A binder for this site on a VOC domain-containing protein from Alphaproteobacteria had to cover a chemically mixed surface. Nonpolar side chains, which pack well when shielded from water, lay beside charged groups, amides and exposed backbone, which need hydrogen-bonding partners if they are buried. Binding effects and structures described here came from modelling and are not experimental observations.

Target sequence: MIGYVMVGTNDIKQSLKLYDKILPFAGMKKIESTSDYVGYASIFSDDEKITFYITKPYNGKNATFGNGSMIAFLCQDKQSVDNFHRIGLENGAKDEGAPGFRPGYEDYFSYLRDFDGNKICAYYELSK

Starting minibinder, 63 residues: QKKKMIDFEAKNFKEAVSGMLRILNKLVEETKDPDKALEVFDKMYEAVKKQKNKGKLVVAVKV

The binder met the target mainly through two helices. Helix 1 ran from the target's I43–D46 loop, past P24 and F25, to Q76 and the helix bearing S80 and N83. Helix 2 also touched the target's P24 and I43, and formed salt bridges with its K21, K29 and E48. Every swap below was made in the binder, and each variant was compared with the parent, the best design up to that point.

## Variant 1: helix 1 and the loop

V17G+K52Y left predicted affinity about the same. Glycine gave up most of the valine's packing against the target's I43 and F44, while the binder's F13 gained contact with target I43 and S45. In the binder's loop, tyrosine rested on target D46 in place of the lysine's hydrogen bond to its backbone. Gains and losses may have cancelled, and the parent was retained.

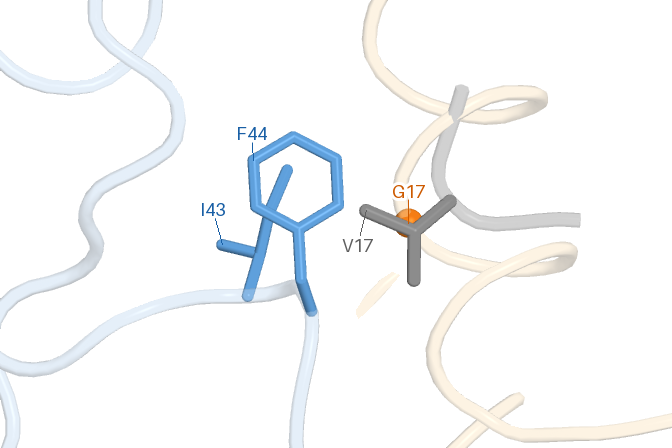
V17G beside target I43 and F44, with the old side chain in gray, the new one in orange and target residues in blue. Here and below, any dashes link polar atoms that lie close in one sampled model; the text follows the consensus of the predictions, so the two can differ.

## Variant 2: adjacent turns of helix 1

S18Q+L21V was predicted to bind about as tightly as the parent and was not kept. Glutamine lay against the target's F44 and preserved a backbone hydrogen bond to Q76, though not the serine's other bond to it. The shorter valine withdrew from target G27, I43 and F44 and touched only Q76, so the leucine's reach appeared dispensable in this combination.

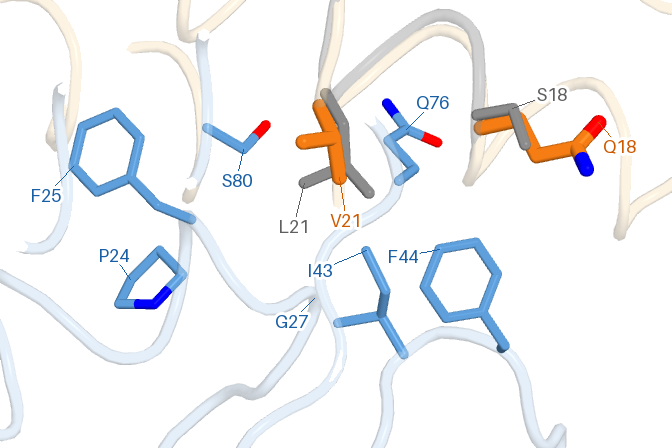
L21V and S18Q near target G27, I43, F44 and Q76.

## Variant 3: the nonpolar middle

With L21Q+L24F+L38I, predicted affinity was far lower. Glutamine replaced the leucine's packing with hydrogen bonds to the target backbone at P24 and G27, and the binder's S18 lost its bonds to target Q76. Phenylalanine stayed on target P24 and F25, but isoleucine, on helix 2, lost P24. Burying an amide may have cost more in shed water than its bonds repaid, although no swap was tested alone.

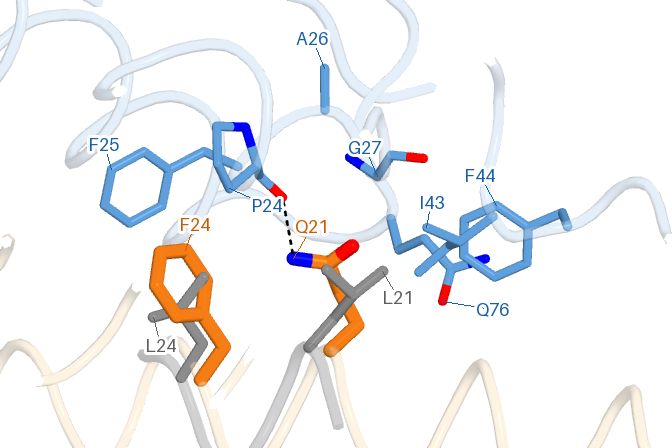
L21Q and L24F near target P24, F25, G27 and Q76.

## Variant 4: positions 13, 21 and 46

F13S+L21W+E46D underperformed in silico. Tryptophan made extensive contact, including with the target's F25, I43, F44 and Q76, yet the binder's S18 again lost its bonds to Q76. Serine gave up the phenylalanine's packing on target F44 and D46, and binder K49 lost its salt bridge to target E48. Binder position 46 had no steady contact before or after. The indole's added contacts apparently did not offset these losses.

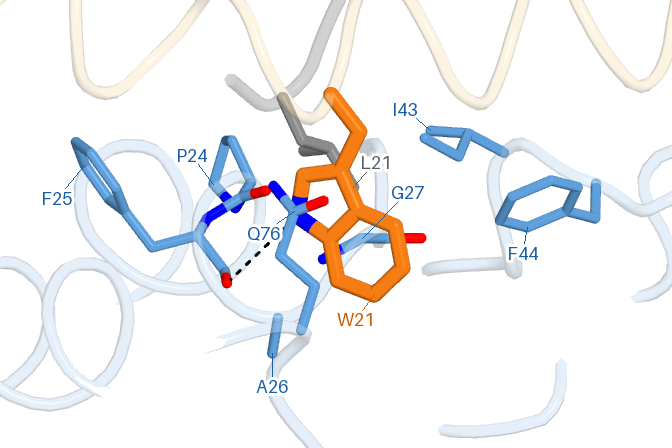
L21W among target P24, F25, G27, I43, F44 and Q76.

## Variant 5: two polar positions

S18Q+K52Y was predicted to diminish binding. Glutamine touched the target's F44 but made no hydrogen bond to Q76, and tyrosine lost steady contact with D46. Each swap had appeared earlier in a neutral variant, where it had preserved some hold on its target partner. Releasing both polar attachments together plausibly explained the decline.

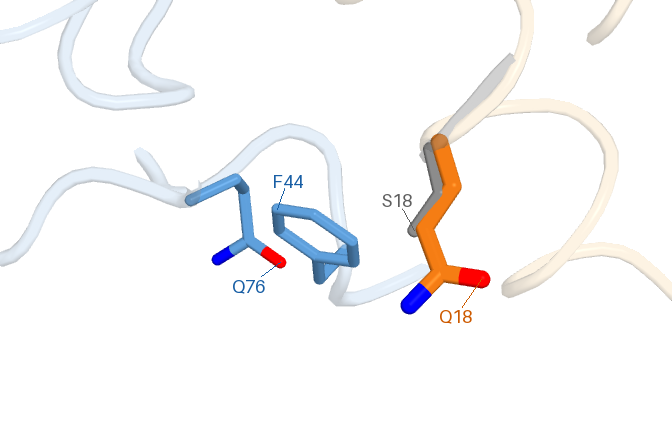
S18Q beside target F44 and Q76.

## Variant 6: both helices

L21Y+D42K+Y45F was predicted to bind far more weakly. No reliable bound arrangement emerged, so new contacts could not be assigned. The binder's D42 had formed a salt bridge with target K29, and a lysine there would be expected to repel it. Tyrosine also brought a bulky ring to the leucine's site beside target G27, and phenylalanine removed a hydroxyl near K29. The individual contributions remained unresolved.

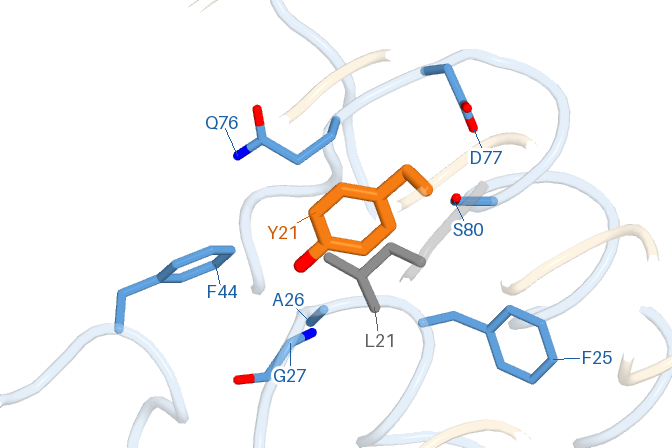
L21Y near target F25, G27, F44 and Q76.

## Variant 7: the aromatics of helix 2

F41A+Y45R underperformed by a wide margin in silico, and its placement on the target was uncertain. In the parent, the binder's F41 covered target P24 and I43, while Y45 lay against K29 and I43. Alanine would be expected to leave a nonpolar gap, and arginine to bring positive charge close to target K29. Either could have destabilized the interface.

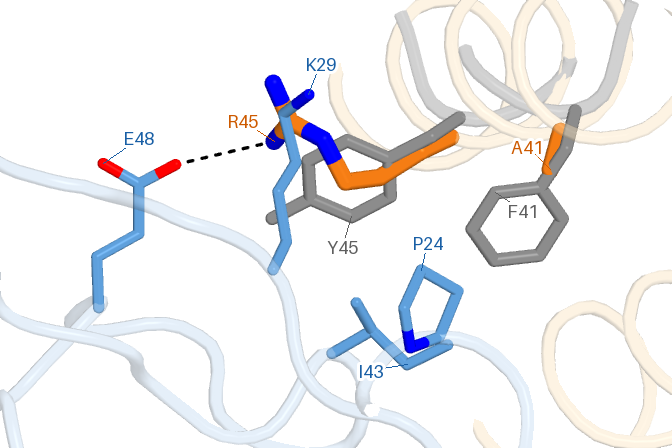
Y45R and F41A near target P24, K29, I43 and E48.

## Variant 8: positions 17 and 21

V17G+L21V was predicted to bind more tightly and became the parent. Glycine only grazed the target's I43 and F44, and valine sat on F25 and Q76. Meanwhile, the binder's K14 formed a backbone-to-backbone hydrogen bond with target F44, its M20 packed against I43, and its F13 shifted from F44 to S45. Reducing both side chains may have let helix 1 settle closer to the target loop. Neither swap had helped with its earlier partner, which suggested that they worked together.

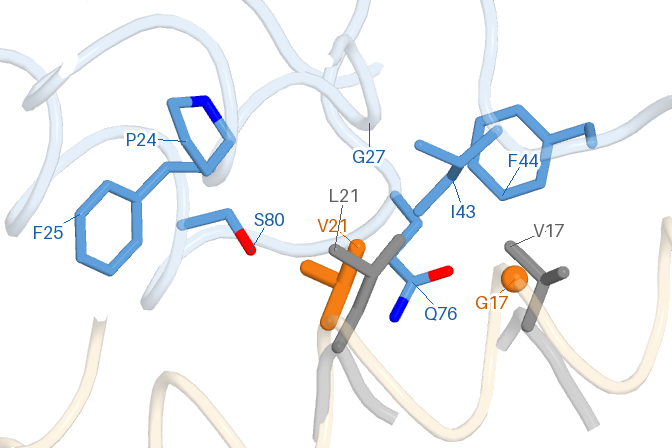
L21V and V17G near target F25, I43, F44 and Q76.

## Variant 9: the ends of helix 1

F13Q+K14I+E29R made no appreciable difference in silico and was set aside. Glutamine lay along the target's F44–D46 segment and hydrogen-bonded to the backbone of I43. Isoleucine lost the backbone bond to target F44, and arginine lost the glutamate's bond to Q79. The new bond may have compensated, and an aromatic ring seemed unnecessary at binder position 13.

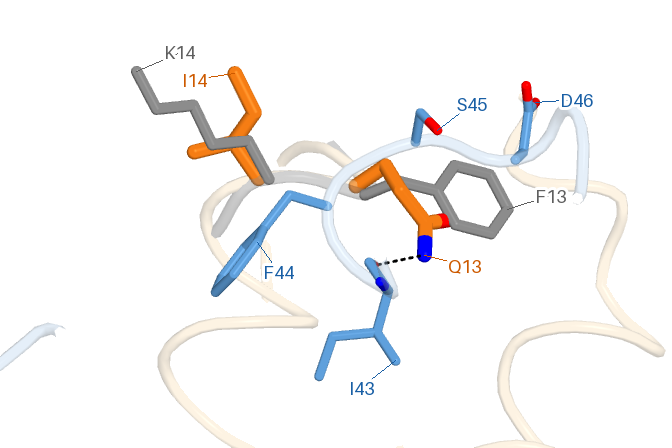
F13Q and K14I along target I43, F44, S45 and D46.

## Variant 10: helix 2 and the loop

Predicted affinity was essentially unchanged by P34I+K52R, so the parent stayed. Isoleucine kept the proline's contact with target I87 and extended to K21 and F25. Arginine hydrogen-bonded to the backbone of target D46, against which the lysine had simply rested. The contacts did not explain why these additions brought no gain.

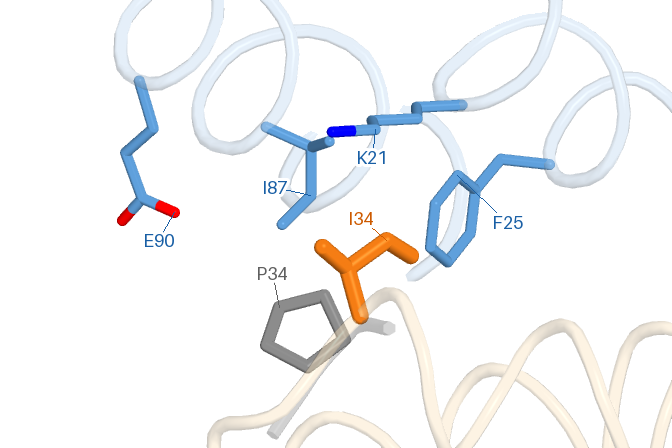
P34I beside target K21, F25 and I87.

## Variant 11: nonpolar exchanges

F13M+L24I performed on a par with the parent in silico and was not adopted. Methionine covered the target's S45 and D46 as phenylalanine had, and isoleucine retained the leucine's packing on P24 and F25. Both sites seemed to accept differently shaped nonpolar groups.

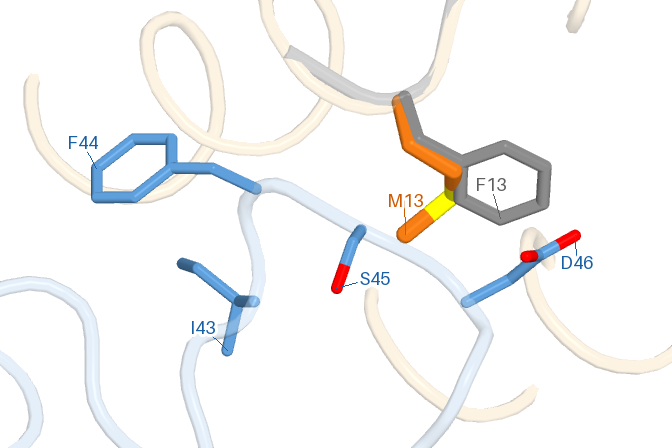
F13M beside target S45 and D46.

## Variant 12: along helix 1

For K14F+R22Q+N25S, predicted affinity was lower. The binder's N25 had hydrogen-bonded to target S80 and N83 and touched F25 and Q79, whereas the shorter serine reached only Q79. Glutamine lost the arginine's faint contact with target Q76, and binder S18 and V21 also let go of that residue. Phenylalanine added packing on target F44, apparently too little to offset the damaged polar network.

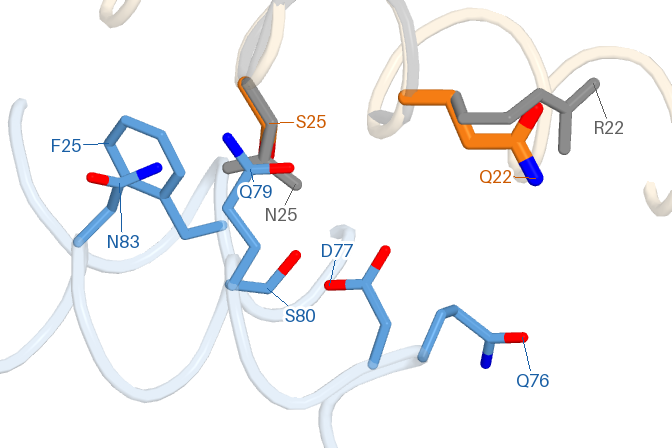
N25S and R22Q near target Q76, Q79, S80 and N83.

## Variant 13: positions 13 and 17

F13K+G17V was predicted to bind more weakly than the parent. Lysine traded packing on the target's S45 and D46 for a salt bridge with D46, and the restored valine again pressed on I43 and F44. The binder's K14 lost its backbone bond to target F44, and its M20 left I43. This was consistent with valine holding the helix away from the loop, although the lysine may have contributed.

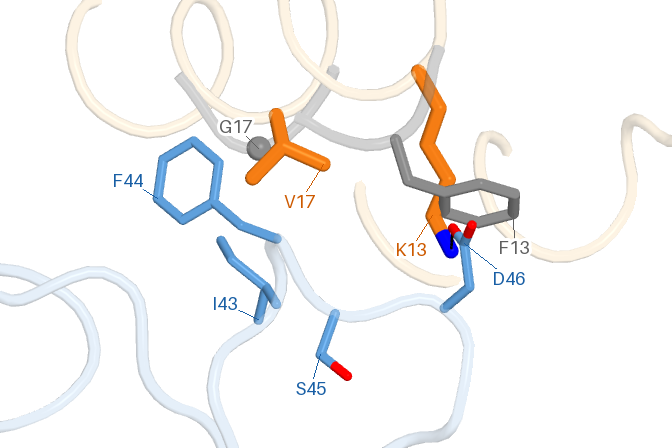
F13K and G17V along target I43, F44, S45 and D46.

## Variant 14: amides on helix 2

D42Q+Y45Q had little effect on predicted binding and was not carried forward. The salt bridge to target K29 disappeared, and glutamine at binder position 45 kept contact with K29 but lost I43 and a hydrogen bond to E48. These interactions thus seemed expendable here. Unlike variants 6 and 7, this one brought no positive charge near target K29.

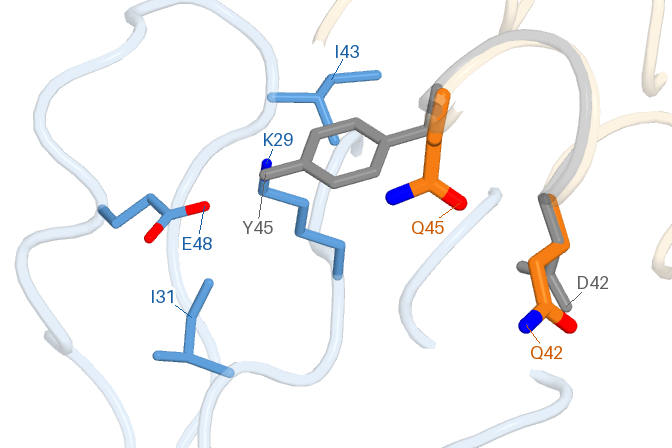
Y45Q and D42Q near target K29, I43 and E48.

## Variant 15: positions 14, 24 and 35

K14R+L24F+D35N neither outperformed nor underperformed in silico, and the parent stood. Arginine lost the backbone bond to target F44, and asparagine gave up the salt bridge to K21. Phenylalanine stayed on target P24 and F25, while binder L38 lost its packing and binder V28 reached target I87. The tolerance of L24F here suggested that it had not been the sole cause of the decline in variant 3.

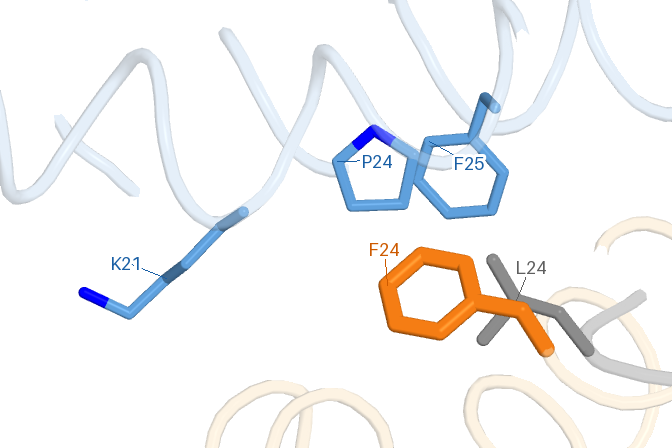
L24F beside target K21, P24 and F25.

## Variant 16: helix, loop and strand

F13V+N53G+V58K was predicted to boost binding, and it replaced the parent. Valine preserved packing on the target's S45 and D46 with a smaller side chain. Glycine brought the binder's loop into slight contact with target D46, and position 58, on a binder strand, remained without a steady contact. Binder K14 lost its backbone bond to target F44, and Y45 its bond to E48. The contacts did not account for the gain, nor could any one swap be credited.

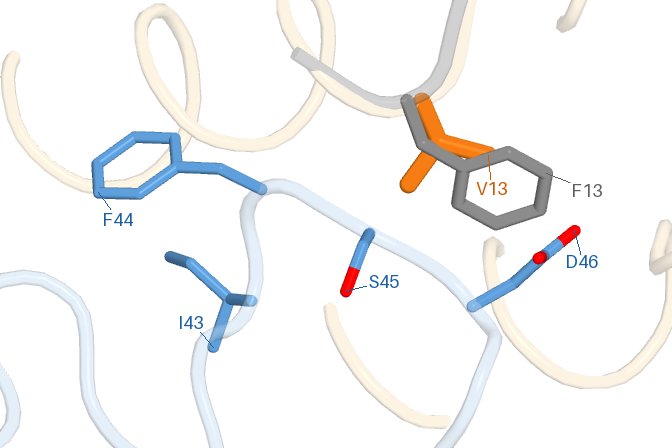
F13V beside target S45 and D46.

## Variant 17: two lysines

With K14R+K52Y, predicted affinity held roughly steady, and the parent was kept. Arginine lay against the target's F44 much as lysine had. Tyrosine exchanged the hydrogen bond to the backbone of target D46 for packing on D46 and E48, apparently an even trade, much as in variant 1.

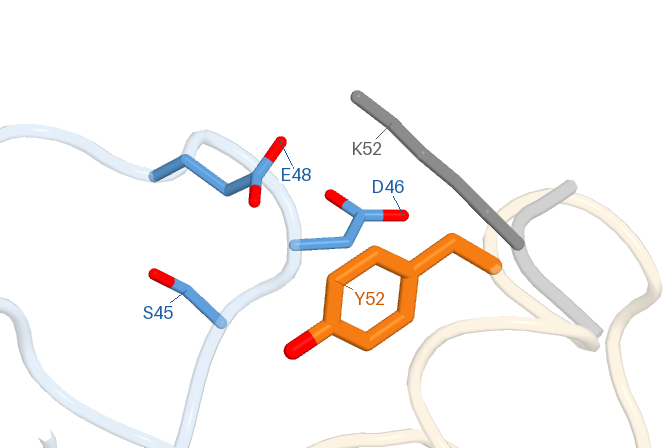
K52Y near target S45, D46 and E48.

## Variant 18: positions 18, 45 and 52

S18V+Y45Q+K52H underperformed the parent in silico. Valine touched the target's F44 and kept the backbone bond to Q76, but had no hydroxyl for the serine's other bond. Glutamine lost target I43, histidine scarcely reached D46, and binder D42 lost its salt bridge to K29. Since Y45Q had been tolerated in variant 14, the accumulated losses seemed a likelier cause than that swap alone.

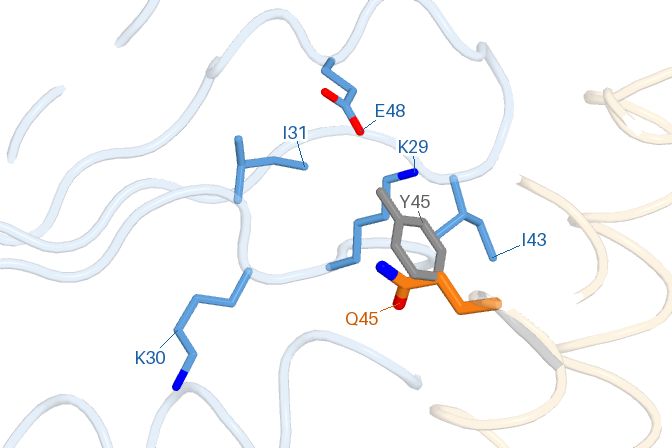
Y45Q near target K29, I43 and E48.

## Variant 19: the binder's early loops

K4H+N12S left predicted binding much as it was and was not retained. Neither loop position held a steady contact with the target before or after, which fitted the lack of effect.

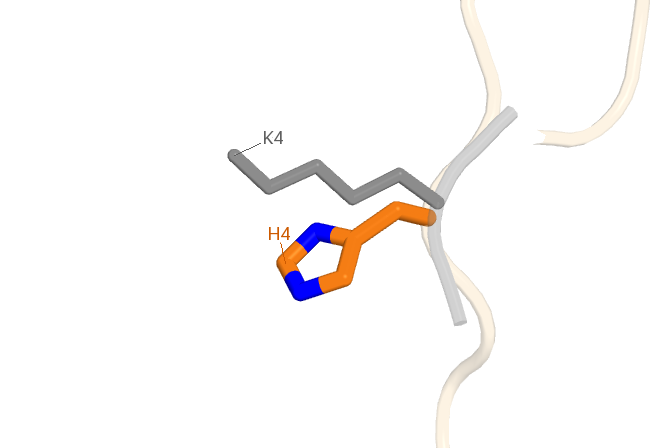
K4H, with no target residue close enough to be drawn.

## What the predictions favored

The best design was variant 16, which carried F13V+V17G+L21V+N53G+V58K. It was predicted to bind far more tightly than the starting design, with a confidently modelled interface.

Final sequence: QKKKMIDFEAKNVKEAGSGMVRILNKLVEETKDPDKALEVFDKMYEAVKKQKGKGKLKVAVKV

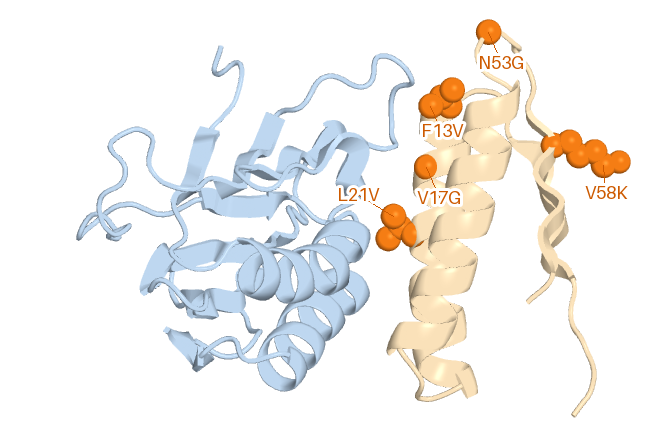
The final complex, with the target in pale blue, the binder in pale orange and side chains that differ from the start as orange spheres.

The predictions favored a compact face on helix 1, with binder G17 and V21 together and M20 resting on target I43. Variants with glutamine, tryptophan or tyrosine at position 21 all fared worse, though always with other swaps present. Beside this face, the favored designs kept a small hydroxyl at binder S18 for target Q76 and an amide at N25 long enough to reach S80 and N83.

Nonpolar cover for the target's P24, F25 and I43 came from binder L24, V28, L38, F41 and Y45. Position 24 tolerated several nonpolar shapes, whereas F41 was removed only in a variant with a large predicted loss. At the edges, binder positions 13, 14, 34 and 52 accepted varied side chains, and the salt bridges from D35 and D42 could each be lost in an otherwise suitable combination.

Overall, the models favored small residues where helix 1 met the target's loop, nonpolar cover in the middle and intact hydrogen bonds alongside. They argued against bulky or polar groups at binder position 21, positive charge facing target K29, and giving up the hold on target Q76 together with other contacts.